# Designing an antibody Fv against a DUF6881 protein

Target, a DUF6881 domain-containing protein from Pseudomonadota: MSSYIYSKWHNSPENYPVEFYSELNNDRFETRKVEIFKDGSLGFASQKASSKTTKLGIAAVPPLNEIANQAEFDIKTITPQQFEAKWKEATEK

Starting antibody Fv: VH: EVQLVQSGAEVKKPGSSVKVSCKASGGTLSKYAISWVRQAPGQGLEWMGVIYRNGRKTDYAQKFQGRVTITADESTSTAYMELSSLRSEDTAVYYCARLELWLYLDYFAYWGQGTLVTVSS VL: NFMLTQPHSVSESPGKTVTISCTRSSGNIGGYLVQWYQQRPGSAPTTVIYRNNKRPSGVPDRFSGSIDSSSNSASLTISGLKTEDEADYYCQSADLSSYYVVFGGGTKLTVL

Folding the sequences together gives this model.
Amino acid sequence: MSSYIYSKWHNSPENYPVEFYSELNNDRFETRKVEIFKDGSLGFASQKASSKTTKLGIAAVPPLNEIANQAEFDIKTITPQQFEAKWKEATEK
Amino acid sequence: EVQLVQSGAEVKKPGSSVKVSCKASGGTLSKYAISWVRQAPGQGLEWMGVIYRNGRKTDYAQKFQGRVTITADESTSTAYMELSSLRSEDTAVYYCARLELWLYLDYFAYWGQGTLVTVSS
Amino acid sequence: NFMLTQPHSVSESPGKTVTISCTRSSGNIGGYLVQWYQQRPGSAPTTVIYRNNKRPSGVPDRFSGSIDSSSNSASLTISGLKTEDEADYYCQSADLSSYYVVFGGGTKLTVL
């Protein structure tokens, strides 16, 4: 069963995303991801395809409370529908 | 607390192979990425490669492609680096290091103690 | 695909401030994350700066990191130098398009 999270990275570097939408498997590895960059452009990644700069994370995503304890990040769970809307936006250009 | 404990020093002849182990304590190896980095005497750090995604994927530096094999055994929480066709230039301290990749951001939070491999004729 | 260049050595007196540079050969360094590692003789490296300017727990606040886009370089600054700061220092970055990691050549810091 997949889980879905949203993350925001305050003050991220210029070439790095500001927002992340992630689909996680039961082991908490990303299976799909959408990244939002400072210029508003979108990146996406899955096992089958990805945009040029977006990649699935190589380690499991930590528990949300470990991430939320870091001041530079906001994180929350989201619905599958919220993820799919952003995924469609990223993959349809 | 996470500790990475490596196997002991080795002396090898040119043309042979070496396999260095890196055992993680205090955590599950399969959830993290493990890189191998070497340092020749008096020289800088040189990244060799990484194993990730439950030990299913590897990426190697081009310089070592074809000579290095990185593996992992989740049941023992141990990663391995094997370097074949050894030459004297491969004499170095070999480190394993755990990548702290929360948002696929690369830095080495934990390092093993290092394993000296000496290649001599 | 890119290189990180550091000075071979720097030296400064106790109590003073030193800056170690790390110059990226291609691409804008300000758009990538830079880490700094300290290595004392006979020891494994340890992280002193990650994500450009963050300190791990236990690293003194006299260690700081910065990025200078005009010179395409990162800097590690150590203020209030102490004799125990004498070590080799390495910058490190990565390419967004791969999991490939690059280290700088290292800088030997001598505290006179």

Binder residues are marked HC (heavy chain) or LC (light chain), and unmarked residues belong to the target. Numbering is sequential along each chain.

The site combines loops with strand residues such as W9, F20 and F73. At the start, HC A33, HC Y52, HC R53 and HC L101 surround the target's loop residue I58, while the light chain reaches Y16, K55 and E72.

All structures and outcomes here are computed, so gains and losses describe predicted interface quality, untested by experiment. Each mutant is built on, and compared with, the best design so far, and only gains are carried forward.

## 1. What do HC S30D/Y52V and LC L96G do?

Result: A predicted loss. Glycine at LC 96 gives up leucine's packing on N15 and Y16. HC V52 still meets I58, but HC R53 loses its hold there, and HC 30 stays peripheral. Reduced hydrophobic coverage may be responsible, though no substitution is isolated.

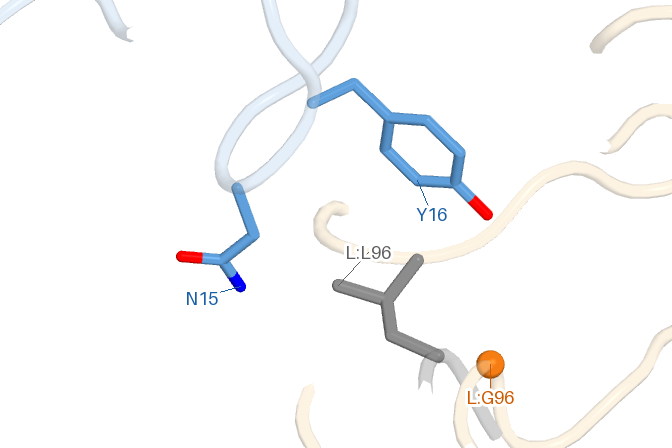
LC L96G near N15 and Y16, with the old side chain gray, the new one orange and target residues blue. Only one of the repeated predictions is pictured each time, with dashes for its possible hydrogen bonds; a bond that most other predictions lack is treated as absent in the text.

## 2. How do HC Y52V/L103R and LC G31S fare?

Result: Together they give a predicted loss. Arginine at HC 103 keeps leucine's packing on F20 and F73, hydrogen-bonds to S7 and S22, and pairs with E30, but sits near the positive K33. LC S31 gains hydrogen bonds to N15 and Y16. HC V52 stays on I58, while HC R53 loses bonds to E30 and I58. Those losses or charge repulsion may outweigh the additions.

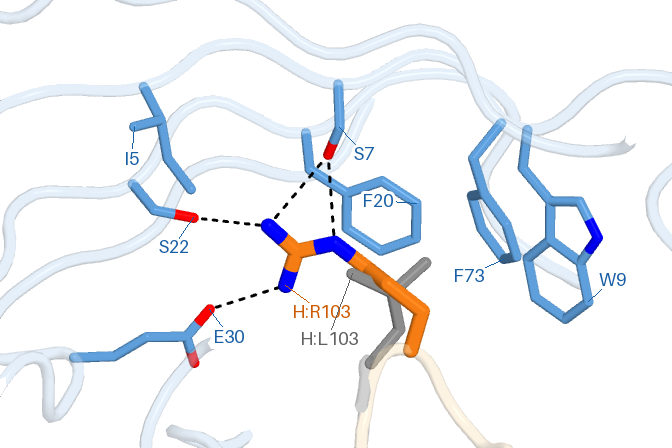
HC L103R with S7, F20, S22, E30 and F73.

## 3. What happens with HC A33M and LC G31Y?

Result: The predicted loss is large. Originally, HC A33 rests on I58 and LC G31 skims the P13–Y16 loop. The mutant cannot be placed reliably, so crowding by the larger side chains is only a possibility.

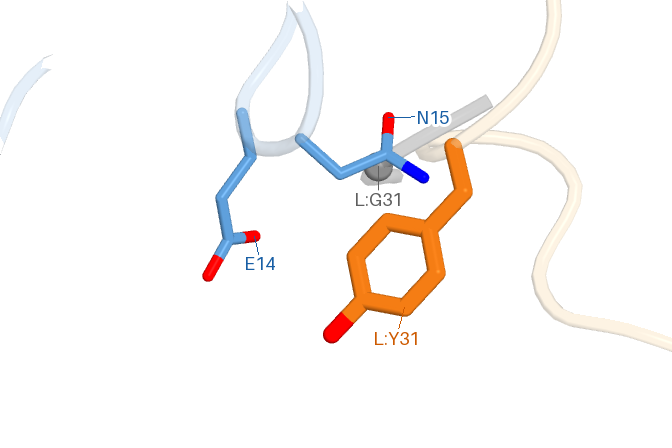
LC G31Y with E14 and N15.

## 4. What is the effect of HC Y52S/L103G?

Result: The prediction is essentially unchanged. Serine at HC 52 keeps contact with I58 and adds a hydrogen bond to its backbone, while glycine at HC 103 abandons F20 and F73. These effects may cancel.

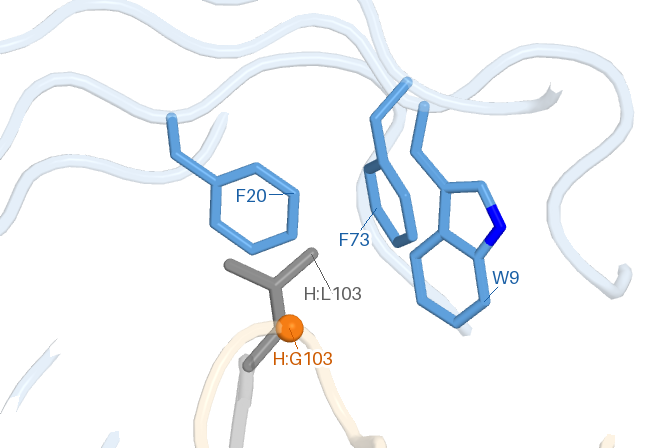
HC L103G with W9, F20 and F73.

## 5. What does LC A94V/Y99W do?

Result: A predicted gain, and both substitutions are kept. Tryptophan at LC 99 packs against K55, giving up tyrosine's contacts with L56 and I58. HC D59 gains a salt bridge to K55 as LC S97 loses its bond there. The broad ring may suit lysine's long side chain, but LC V94, despite making no consistent contact, could contribute indirectly.

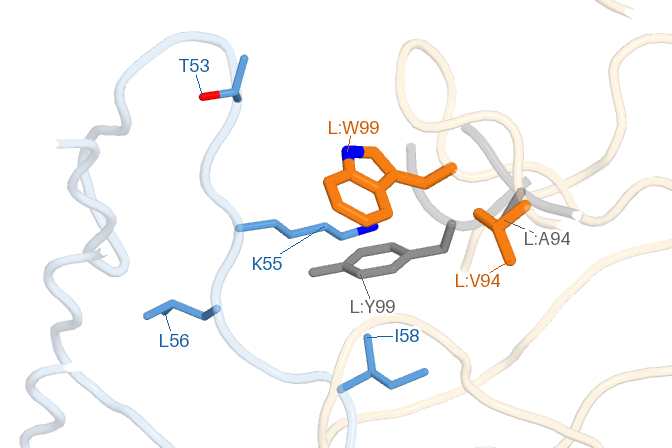
LC A94V/Y99W with T53, K55, L56 and I58.

## 6. How does LC G31L compare?

Result: It brings a large predicted loss. In the best design so far, LC G31 hydrogen-bonds to N15 through its backbone. Leucine trades this for packing on N15 and a backbone bond to Y16. LC Y32 no longer packs against N15, and the HC D59 salt bridge disappears. Glycine probably allows a closer approach to this loop.

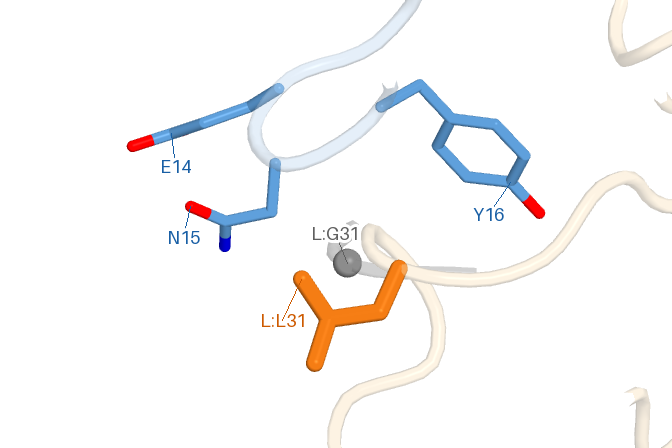
LC G31L with E14, N15 and Y16, the old binder overlaid on the new pose.

## 7. What about LC G31N/L96P?

Result: This pair shows a predicted loss. LC N31 touches and hydrogen-bonds to N15, but lacks glycine's backbone pairing. Proline at LC 96 surrenders the Y16 contact, and salt bridges to K55 and E72 also go. Either substitution could be responsible.

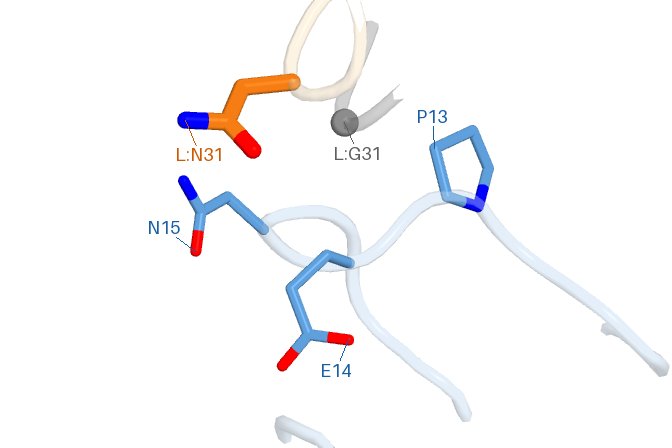
LC G31N with P13, E14 and N15.

## 8. What does LC G31S do alone?

Result: A predicted loss. Serine lies against N15 without glycine's backbone hydrogen bonds, and LC Y32 again loses its packing there. Even a small side chain seems to disturb the fit.

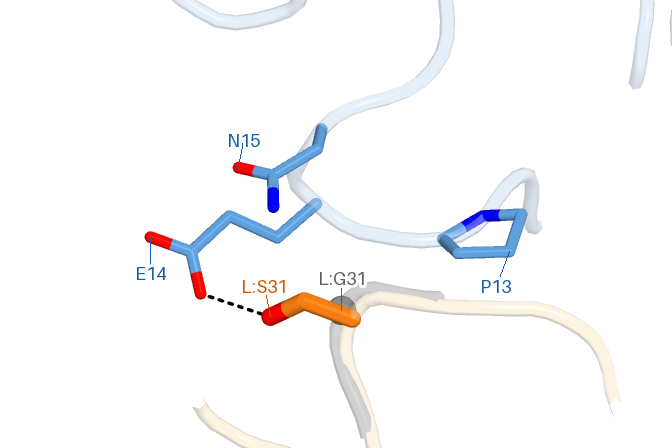
LC G31S with P13, E14 and N15.

## 9. How does HC L99E/L101G/L103D fare?

Result: The mutant makes a predicted gain and becomes the best design so far. Aspartate at HC 103 gives up W9 and F73, stays on F20 and forms a salt bridge with K33, despite the nearby acids E30 and E35. HC E99 packs against I58, which leucine only grazed. HC 101 has little contact before or after, but glycine's flexibility may enable the new backbone bonds from HC W102 to I58 and A59. The contributions cannot be separated here.

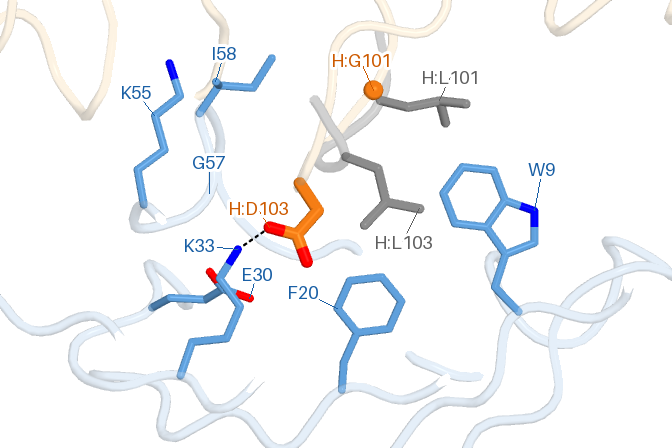
HC L101G/L103D with F20, E30, K33 and I58.

## 10. What follows from LC G30A?

Result: There is no clear predicted change. Both residues merely brush P13 and E14. Farther away, HC W102 swaps its backbone bonds for packing on S7 and F73, with no evident net benefit.

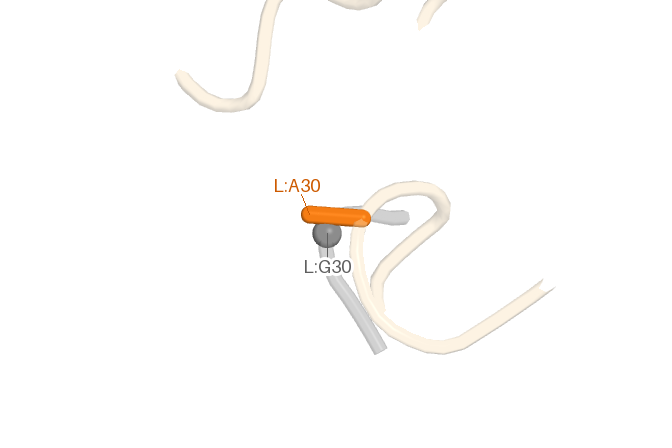
LC G30A, with no target residue near enough to draw.

## 11. What does HC L105P do?

Result: It yields a predicted gain and is carried forward. Proline settles against I58, which leucine scarcely reached. HC Y104 adds packing on E35, and LC R51 on E72. Proline's ring restricts the backbone and may hold CDR-H3 in a shape that suits the site.

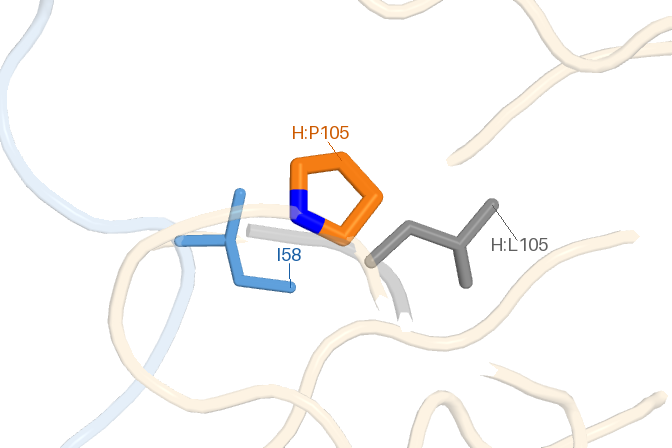
HC L105P with I58.

## 12. How does LC Y32F compare?

Result: The prediction holds about level. Tyrosine packs against N15 and hydrogen-bonds to it, whereas phenylalanine, lacking the hydroxyl, only skims the loop. Those contacts appear dispensable here.

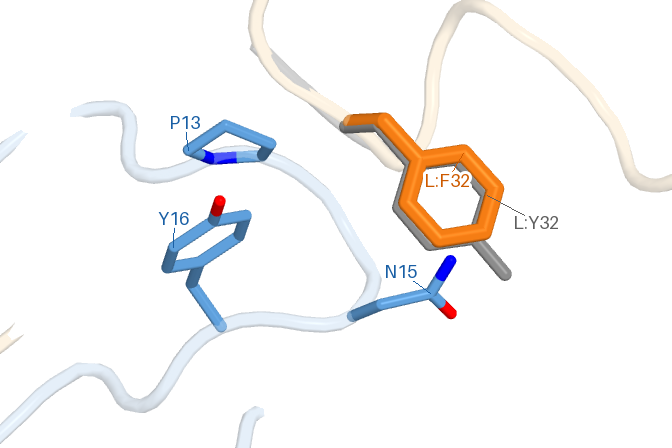
LC Y32F with P13, N15 and Y16.

## 13. What happens with HC D103L and LC W99Y?

Result: Restoring these starting residues causes a predicted loss. HC L103 keeps F20 but loses the K33 salt bridge and a backbone bond to I58. LC Y99 covers K55 and I58, as tryptophan now does. The contacts point toward HC 103, without isolating it.

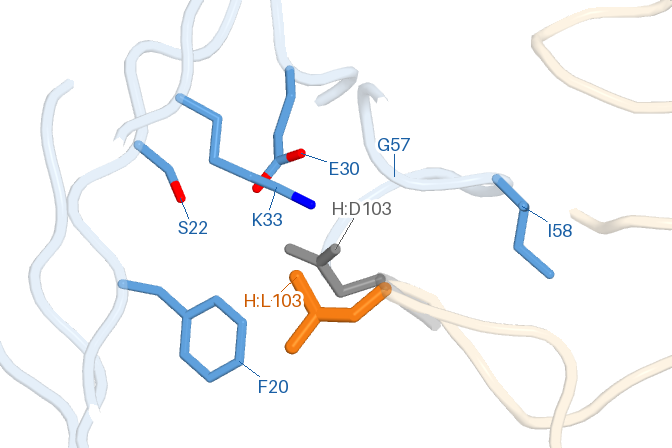
HC D103L with F20, E30, K33 and I58.

## 14. What do HC A33L and LC R51T do?

Result: A large predicted loss, with no dependable pose to interpret. Leucine may crowd I58 where HC A33 fits. Threonine, short and neutral, is unlikely to replace LC R51's hydrogen bond to Q70, salt bridge to E72 and packing on F73.

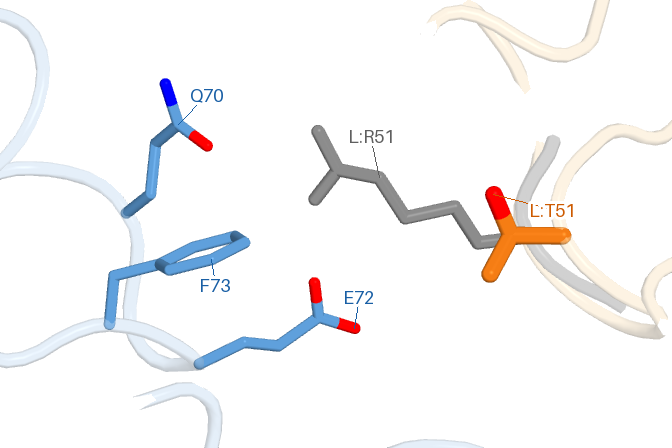
LC R51T with Q70, E72 and F73.

## 15. What is the effect of HC W102M?

Result: Neither a gain nor a loss is predicted. Methionine preserves the backbone bonds to I58 and A59 and the packing on V61, P62 and I67, although HC R53 and HC E99 slip off I58. This hydrophobic patch apparently needs no aromatic ring.

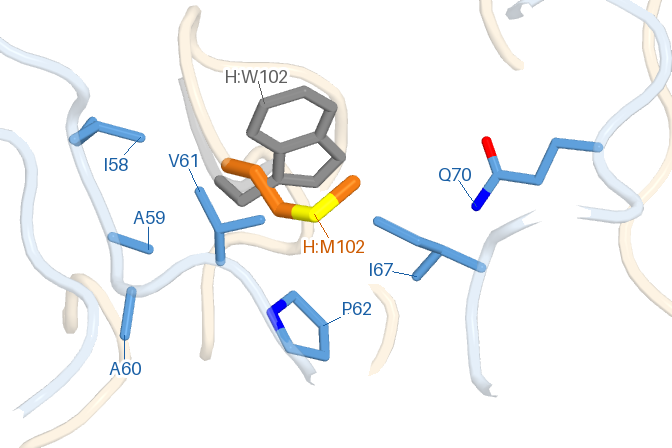
HC W102M with I58, A59, V61, P62 and I67.

## 16. How do HC S30L/N54F and LC K54D fare?

Result: They produce a large predicted loss. HC 30 still grazes F29, and HC 54 still packs against it. At LC 54, however, a salt bridge to E72 becomes an encounter between negative charges, and LC R51 loses its packing on E72. Charge reversal is the likeliest cause, though it is not tested alone.

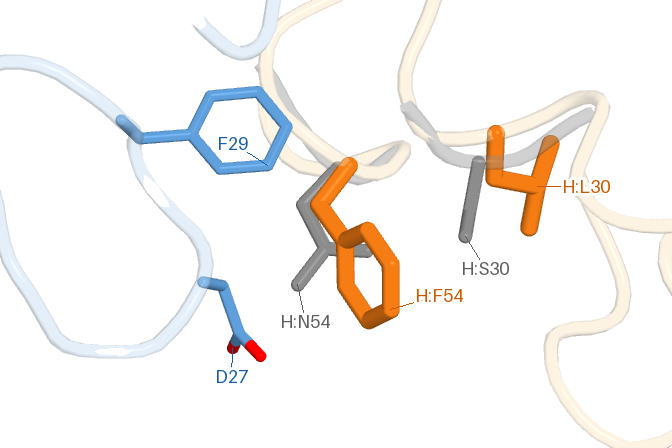
HC S30L/N54F with D27 and F29.

## 17. What about HC G55P/D103L?

Result: The outcome is a large predicted loss. HC L103 packs against F20 and F73 but forfeits the K33 salt bridge and the I58 backbone bond. HC 55, previously out of contact, now brushes Q47. Proline may distort CDR-H2, since HC R53 loses its bonds to E30 and G57, but both substitutions could contribute.

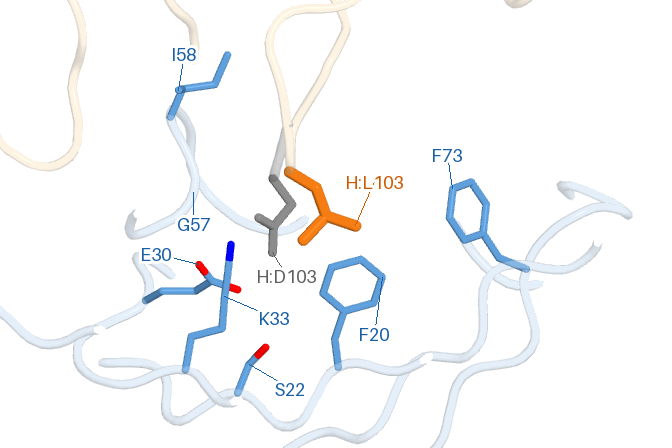
HC D103L with F20, K33, I58 and F73.

## The overall best design

Mutant 11 is the best, a large predicted gain over the start with a confidently modelled interface. It carries HC L99E/L101G/L103D/L105P and LC A94V/Y99W.

Final sequence: VH: EVQLVQSGAEVKKPGSSVKVSCKASGGTLSKYAISWVRQAPGQGLEWMGVIYRNGRKTDYAQKFQGRVTITADESTSTAYMELSSLRSEDTAVYYCAREEGWDYPDYFAYWGQGTLVTVSS VL: NFMLTQPHSVSESPGKTVTISCTRSSGNIGGYLVQWYQQRPGSAPTTVIYRNNKRPSGVPDRFSGSIDSSSNSASLTISGLKTEDEADYYCQSVDLSSWYVVFGGGTKLTVL

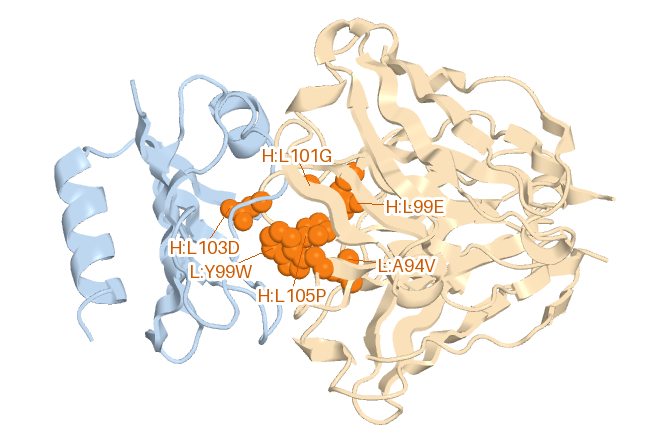
The final complex, with the target pale blue, the binder pale orange and side chains that differ from the start as orange spheres.

## What this target wants from a binder

The predictions favor a close fit around I58, supplied by HC A33, HC Y52, HC R53, HC E99 and HC P105, with backbone hydrogen bonds from CDR-H3 to I58 and A59. Proline at HC 105 is the only gain shown in isolation. HC 102 suits a sizeable hydrophobic side chain, either tryptophan or methionine.

They also favor complementary charges: aspartate at HC 103 facing K33, in the company of HC E99 and HC G101, and positive residues at LC 51 and LC 54 facing E72. Elsewhere, the preferred design has glycine at LC 31 against N15, leucine at LC 96 on Y16 and an aromatic ring at LC 99 over K55.

The clearest thing to avoid is a side chain at LC 31. Bulk at HC 33, proline at HC 55, an acid near E72 and removal of LC R51 or LC L96 also accompany predicted losses, though each is tested only alongside other substitutions.